# Reading a nanobody interface on an AMP-dependent synthetase/ligase protein

The starting design is a nanobody modelled against a helix and neighbouring loops of an AMP-dependent synthetase/ligase domain-containing protein from Pentapetalae. All structures and binding effects here are computed predictions, not experimental measurements.

Target sequence: MILSGENVEPSVIEEAAMRSSLIQQIVVIGQDQRRLGAIIVPNREEVSLEAKKLMSSSSSIQETEAVKKILREELRKWTWDCSFQVNGPVLVVEEAFTVDNGLMTPTMKVKRDQVSSLYRHQIEELYK

Starting nanobody: EVQLVESGGGLVQAGGSLRLSCVASGITISGRFFAWYRQPPGNERDWVATILPRSTYYADSVKGRFTVSRDNAKNTLYLQMNSLEPEDTATYYCWDFLNKIWGQGTLVTVSS

Predicted starting complex, target first:
């Protein structure tokens, strides 16, 4: 992956981020962009519990905003010592990446290009 | 053989509504990923909406006016278009993401 003319190994960041109990799957995005972004499938049950705590301490925050805030903090927490940081947009998605839906290999590797293609238009909107 | 067949296009007055259908054969639509695109006369194909099993996404130009849905029993995808404007004039296509299959398209003409 190329970021501002530098080579980035997205799997290093993804593996670090997946140490979080709140992140089920992650794909780092940002090919030829100035900032790395991510597509995240949350561990919905765990994230929902954390979101309810945040919503209780802030009467105006919606669950969607709370989930995104929690996942950004999880990214910072687990990837702070990586050579590159995910400082760009985060897209939270509902569909898990599976072998059956064509987004994962039988060896349990997420197909980065297929996932990025599926969400291409959402990614483009986020990087505007 | 996987096929997608769009229908429901036609001539409609500005401000009107129209519902497009995309009937799939050779696959079951349940659990699968689809999108609607449109191609205005003399222009490139533009993304309109994406319909996933648990989520939907819309281009800014159609948000609030267009709605996608699916009927698994009829193996059919729908695009409900409300508050139509002349700039919505295009051939509308449905797209199967994983098989990379386009339908043949259905023409929508919105008169001023």

Numbering runs sequentially along each chain, and substitutions are always in the binder.

The binder's CDR2 gathers around target E95: L52, P53 and R54 lie against it, and the backbones of R54 and S55 hydrogen-bond to it. Binder Y57 rests on target Y119 and Q122. F33 in CDR1 and F97 in CDR3 both meet L118 on the target helix, while framework residues Y37 and W47 meet target H121. Binder D60 sits close to the like charge of target E125.

Each mutant is compared with the parent, the best design so far.

## The CDRs against the target's loops and helix

Q: What happens with R54K in CDR2 and L98R in CDR3?

A: The mutant ranks far lower. In the parent, R54 engages target E95, while L98 only grazes target N101 and G102. Lysine keeps the positive charge at 54, whereas arginine adds one at 98. The mutant cannot be placed reliably, so there are no new contacts to show which change matters.

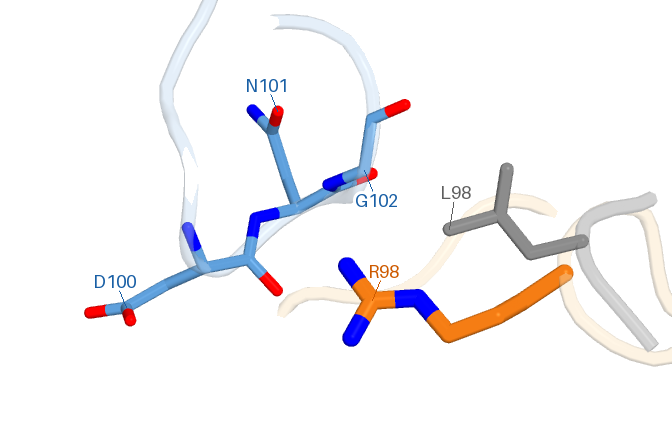
L98R laid onto the parent's pose near target D100, N101 and G102, with the old side chain gray, the new one orange and target residues blue. Only one of the repeated predictions is pictured each time, with dashes for its possible hydrogen bonds; the description keeps to bonds found in a majority of the models.

Q: How does L52V with F97P fare?

A: It is predicted to bind far worse, with no dependable pose. L52 lies against target E95 and Y119, and F97 covers target Q114, S117 and L118. Valine is shorter, and proline removes the aromatic ring while constraining the backbone, so both patches may suffer.

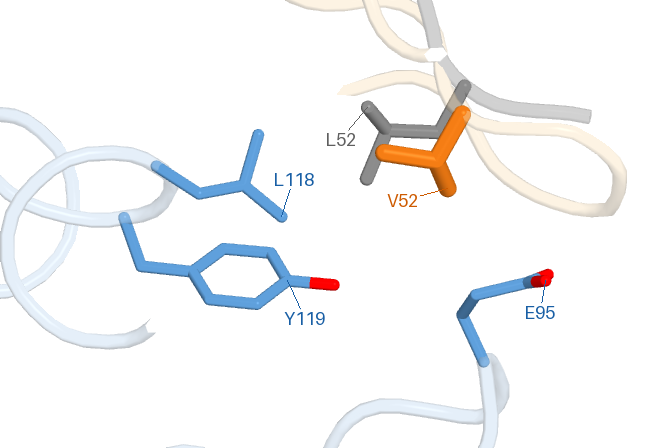
L52V beside target E95, L118 and Y119.

Q: What about F33V with F97Y?

A: This pair is predicted to be strongly deleterious. F33 spans target N101, L103 and L118, a reach valine probably cannot match, while tyrosine brings a hydroxyl toward the target helix. No convincing complex emerges to test either explanation.

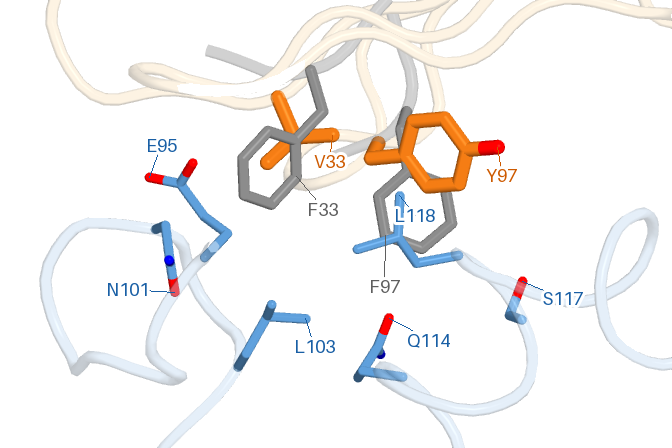
F97Y and F33V among target E95, N101, L103, Q114, S117 and L118.

Q: What do L52M in CDR2 and K100Q in CDR3 do together?

A: The mutant ranks higher and becomes the parent. M52 retains target E95 and Y119 and also reaches L118. Binder K100 only brushes target Q114, and Q100 has no consistent partner. Elsewhere, F33 gains target E95, and F97 trades target S117 for L103. Fuller hydrophobic packing may help, though its effect cannot be separated from removing the lysine's charge.

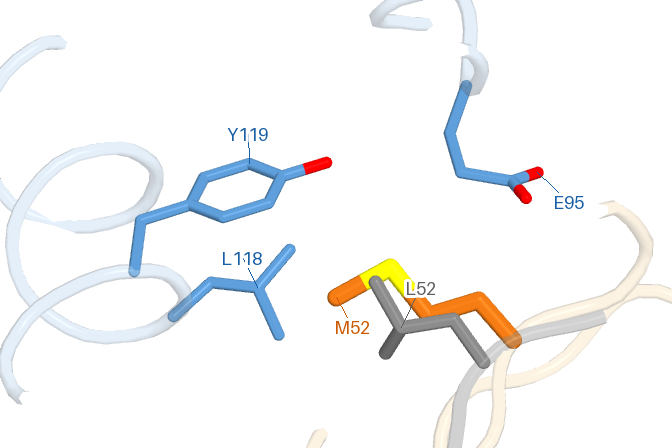
L52M with target E95, L118 and Y119.

## CDR1 and CDR2 around target E95

Q: How does the complex respond to F33L and S55R?

A: They are predicted to destabilize it greatly, leaving the pose uncertain. In this parent, S55 hydrogen-bonds to target E95 through both backbone and side chain. Arginine offers a complementary charge but may be too large there, and leucine may not replace the broad contact of the F33 ring.

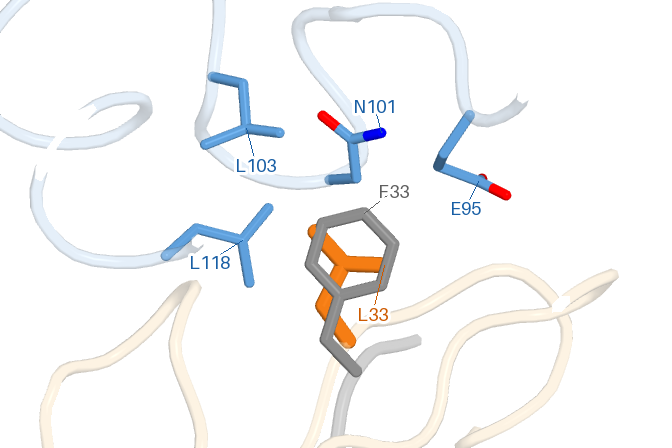
F33L near target E95, N101, L103 and L118.

Q: What follows from S55N with Y57N?

A: Predicted binding is far worse. N55 gives up serine's hydrogen bonds and only skims target E95, and binder R54 stops resting against that glutamate. N57 gains a hydrogen bond to target Q122 but loses Y119. The new bond apparently cannot repay these losses.

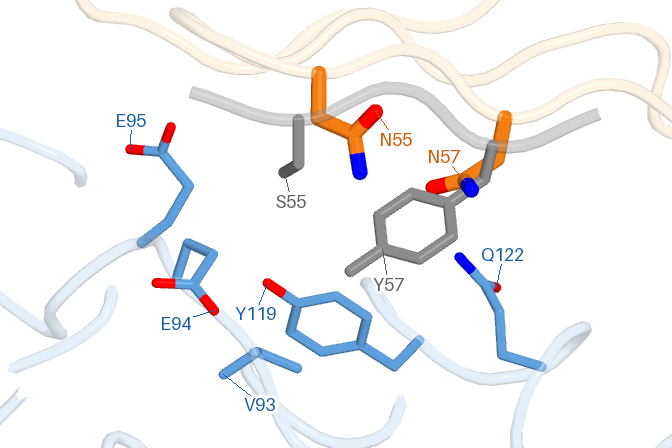
Y57N and S55N with target V93, E94, E95, Y119 and Q122.

Q: Where does a mutant with G31Y in CDR1 and S55D in CDR2 rank?

A: It ranks far lower than the parent. G31 makes only glancing contact with target N101, and tyrosine adds bulk while restricting a backbone that glycine leaves flexible. Aspartate at 55 puts a negative charge where serine bonds to the negatively charged target E95, so repulsion is a plausible cause. Without a trustworthy pose, neither substitution can be singled out.

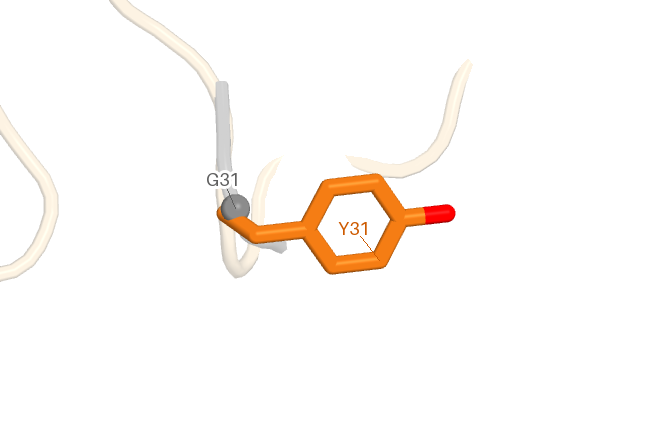
G31Y laid onto the parent's pose, with no target residue near enough to be drawn.

Q: And if Y57N is paired with P53N?

A: This mutant is predicted to bind worse. N53 exchanges proline's packing against target E95 for a backbone hydrogen bond, and F97 regains target S117. N57 again bonds to target Q122 while losing Y119, which suggests that tyrosine's aromatic contact is worth more than the polar replacement, though P53N may share in the loss.

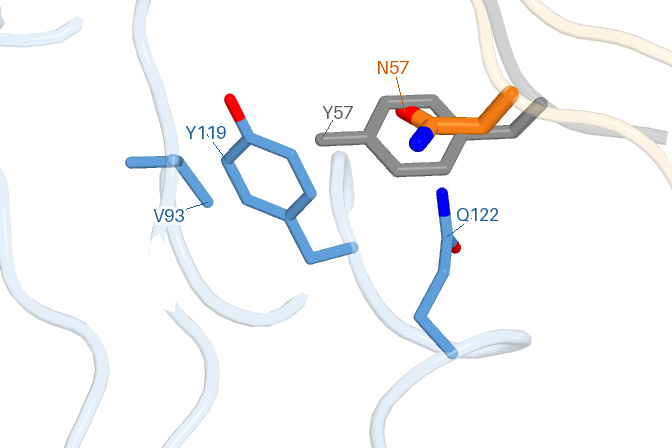
Y57N beside target V93, Y119 and Q122.

Q: What is the effect of M52H with Y57L?

A: The pair is predicted to be highly deleterious. In the parent, both positions touch target Y119, with M52 also reaching target E95 and L118, and Y57 reaching target Q122. Histidine is more polar and less pliable than methionine, and leucine lacks tyrosine's flat ring. The cover over Y119 may therefore be disturbed from both positions, but the mutant's placement is too uncertain to confirm it.

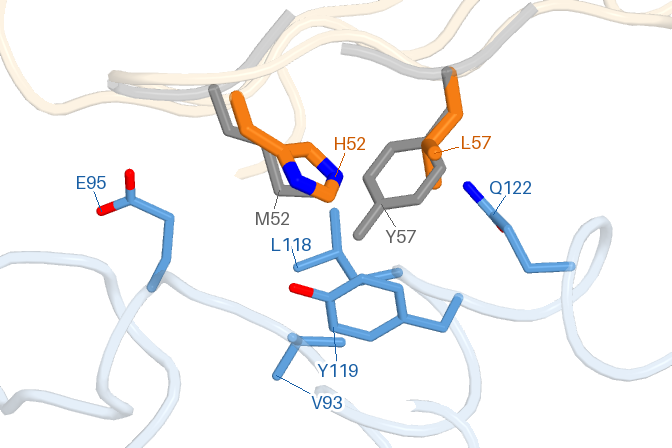
M52H and Y57L with target V93, E95, L118, Y119 and Q122.

Q: How do the neighbouring substitutions R54K and S55H fare?

A: They rank lower, and the binder adopts a different pose. The parent's R54 and S55 both hydrogen-bond to target E95. In the mutant, K54 finds no lasting partner and H55 lies against target T98 instead. A histidine ring may not fit where serine does, and the new contact seems a poor exchange for the hold on E95.

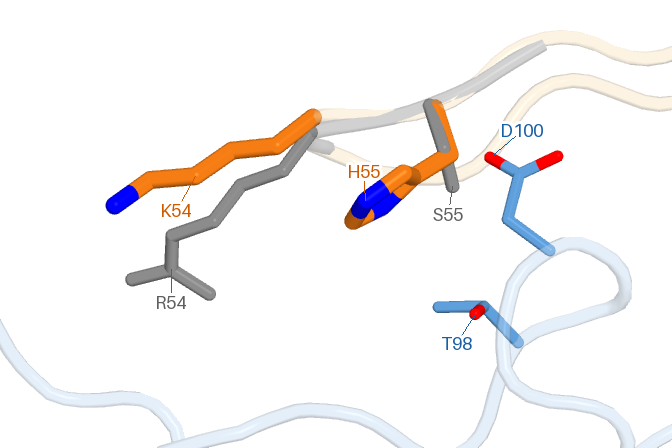
S55H and R54K near target T98 and D100, with the parent laid onto the new pose.

Q: What comes of F33Q with R54F?

A: The combination is predicted to be about neutral, and the parent is kept. The pose changes, however. Q33 leaves the patch formed by target N101, L103 and L118, lies against target V93 and E95, and hydrogen-bonds to target Y119 and the backbone of E94. F54 leaves target E95 for T64, where it packs and makes a backbone hydrogen bond. The new contacts appear to offset the lost ones, which says little about how either residue would suit the original pose.

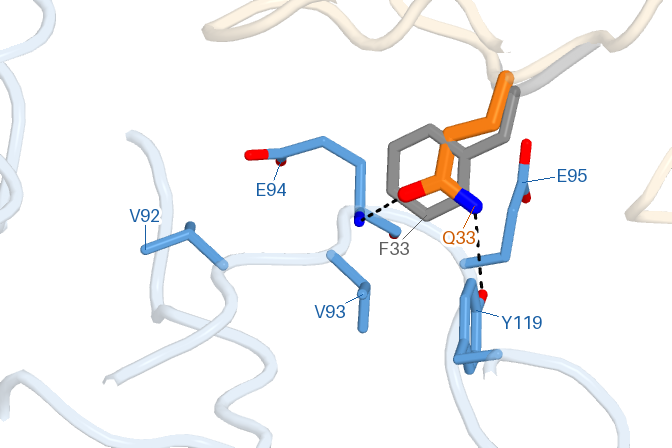
F33Q with target V92, V93, E94, E95 and Y119, the parent laid onto the new pose.

## CDR2, CDR3 and the helix at target L118 and Y119

Q: What do P53V in CDR2 and F97I in CDR3 do to the complex?

A: They are predicted to stabilize it, and both are carried forward. V53 makes a backbone hydrogen bond to target E95 in place of proline's packing; unlike proline, valine has a backbone NH to donate. I97 keeps target L118 but gives up L103 and Q114, which binder L98 now takes over. Framework Y37 also settles against target H121. The smaller residue at 97 may let its neighbours move closer. N53 forms the same kind of bond to E95 in a lower-ranking mutant, so that bond alone does not ensure a gain.

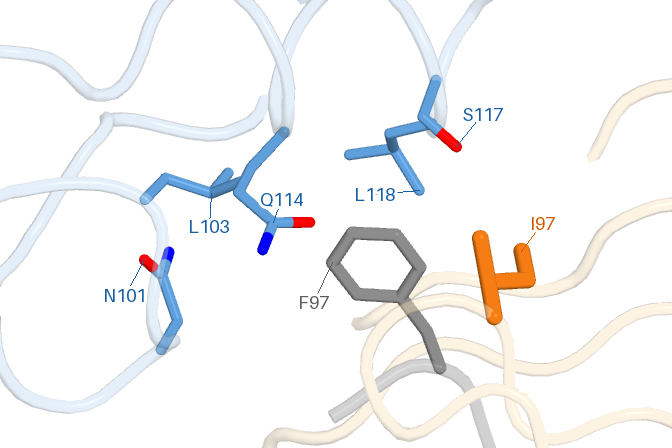
F97I among target N101, L103, Q114, S117 and L118.

Q: What if S55R and Y57R are introduced together?

A: The mutant is predicted to bind much worse. It replaces both the serine that bonds to target E95 and the tyrosine that covers target Y119 and Q122 with long, positive side chains. Nearby glutamates might seem to invite arginine, but fit may matter more than charge here. No reliable pose is available to check this.

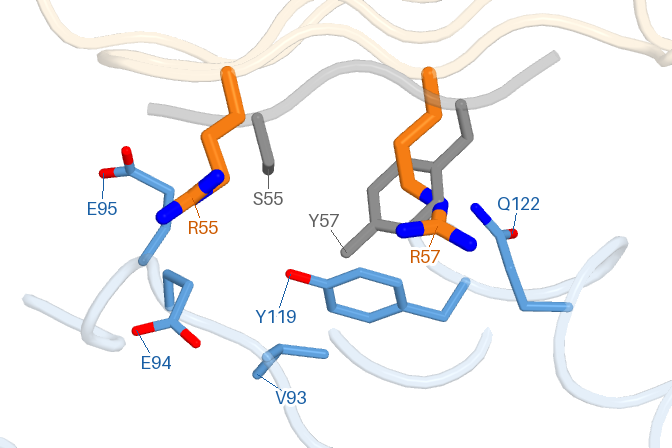
Y57R and S55R with target V93, E94, E95, Y119 and Q122.

Q: How does M52L with R54K compare?

A: This pair is predicted to be beneficial, and the mutant becomes the parent. Leucine returns to position 52 and keeps methionine's contacts with target E95, L118 and Y119, so reaching L118 does not require methionine in this background. K54 preserves the backbone bond and packing at target E95 and also lies against E94, while S55 loses its side-chain bond to E95. Lysine may suit this acidic pair, but R54K also appears in lower-ranking mutants, so any benefit seems to depend on the residues around it.

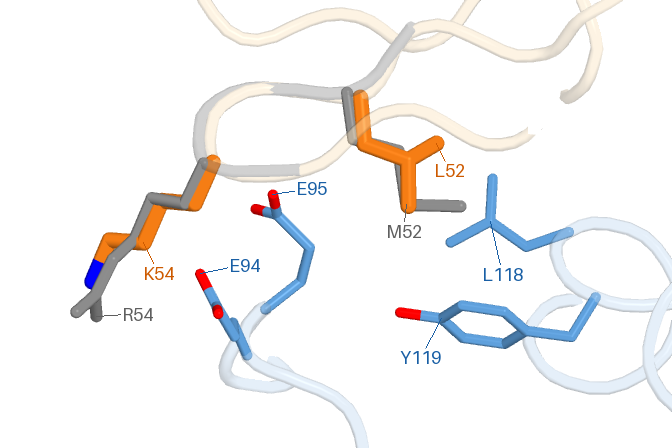
M52L and R54K beside target E94, E95, L118 and Y119.

Q: What happens with V53F and I97L?

A: The mutant ranks far lower. F53 keeps the backbone bond to target E95, and L97 still meets target L118. The only contact lost is between binder L98 and target G102, which hardly explains so large a drop. The added bulk at 53 or the altered branching at 97 might strain the loops.

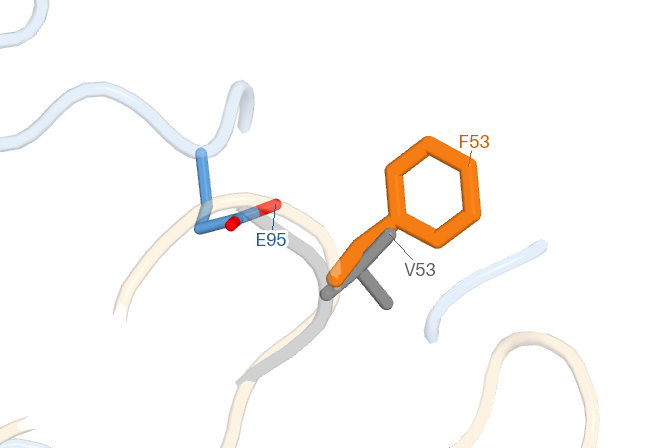
V53F next to target E95.

Q: Does it matter if leucines become isoleucines, as in L52I with L98I?

A: Yes, the change is predicted to destabilize the complex severely. I52 touches the same target residues as L52, but beside it V53 trades its backbone bond to target E95 for packing, and K54 no longer lies against target E94 or E95. L98 sits against target G102, L103 and Q114, whereas I98 only brushes these and N101. Isoleucine branches closer to the backbone, which may shift CDR2 and reduce the reach of position 98.

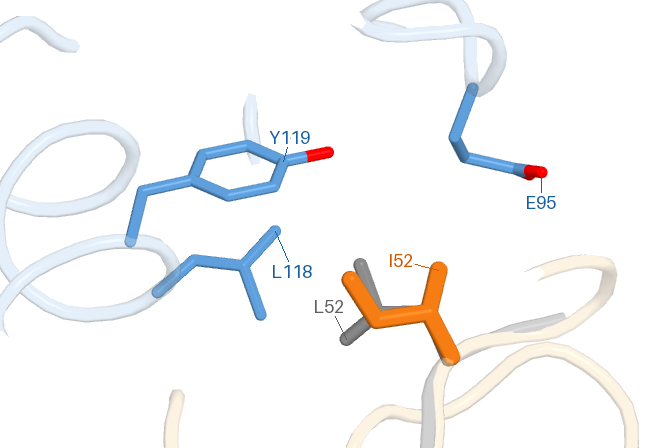
L52I with target E95, L118 and Y119.

Q: What is the result of F33L with Y57E?

A: Binding is predicted to be far worse, and the binder has no well-defined placement. The mutant lacks the ring that covers target N101, L103 and L118 and the ring that covers target Y119 and Q122. Glutamate also brings negative charge to an already acidic site. Either substitution could account for the loss.

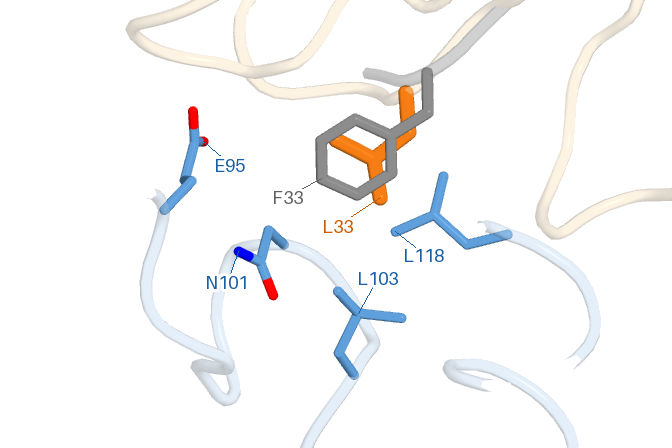
F33L among target E95, N101, L103 and L118.

## The whole interface

The best design is the parent produced by M52L with R54K. It differs from the start by P53V, R54K, F97I and K100Q, ranks far higher, and has a confidently predicted interface.

Final nanobody: EVQLVESGGGLVQAGGSLRLSCVASGITISGRFFAWYRQPPGNERDWVATILVKSTYYADSVKGRFTVSRDNAKNTLYLQMNSLEPEDTATYYCWDILNQIWGQGTLVTVSS

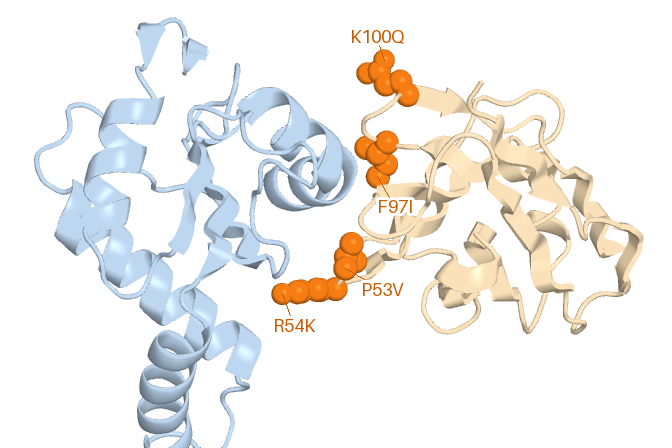
The final complex, with the target pale blue, the binder pale orange and the side chains of P53V, R54K, F97I and K100Q as orange spheres.

The predictions favor a binder that holds target E95 with the backbone of CDR2 positions 53 to 55. The preferred combination has valine at 53, lysine at 54 lying along target E94 and E95, and a small serine at 55. Every mutant with a larger or charged residue at 55 ranks lower.

They also favor a closely fitted, largely hydrophobic cover over target L103, L118 and Y119. This means aromatic rings at binder positions 33 and 57, leucine or methionine at 52, isoleucine at 97 and leucine at 98, with framework Y37 and W47 against target H121.

Substitutions always come in pairs here, so each single-position preference is an inference. With that caution, the predictions argue against crowding position 55, replacing Y57, shrinking F33 to an aliphatic residue, or putting proline at 97 or arginine at 98. They also warn against treating leucine and isoleucine as interchangeable, since side-chain shape appears to matter as much as hydrophobicity at this site.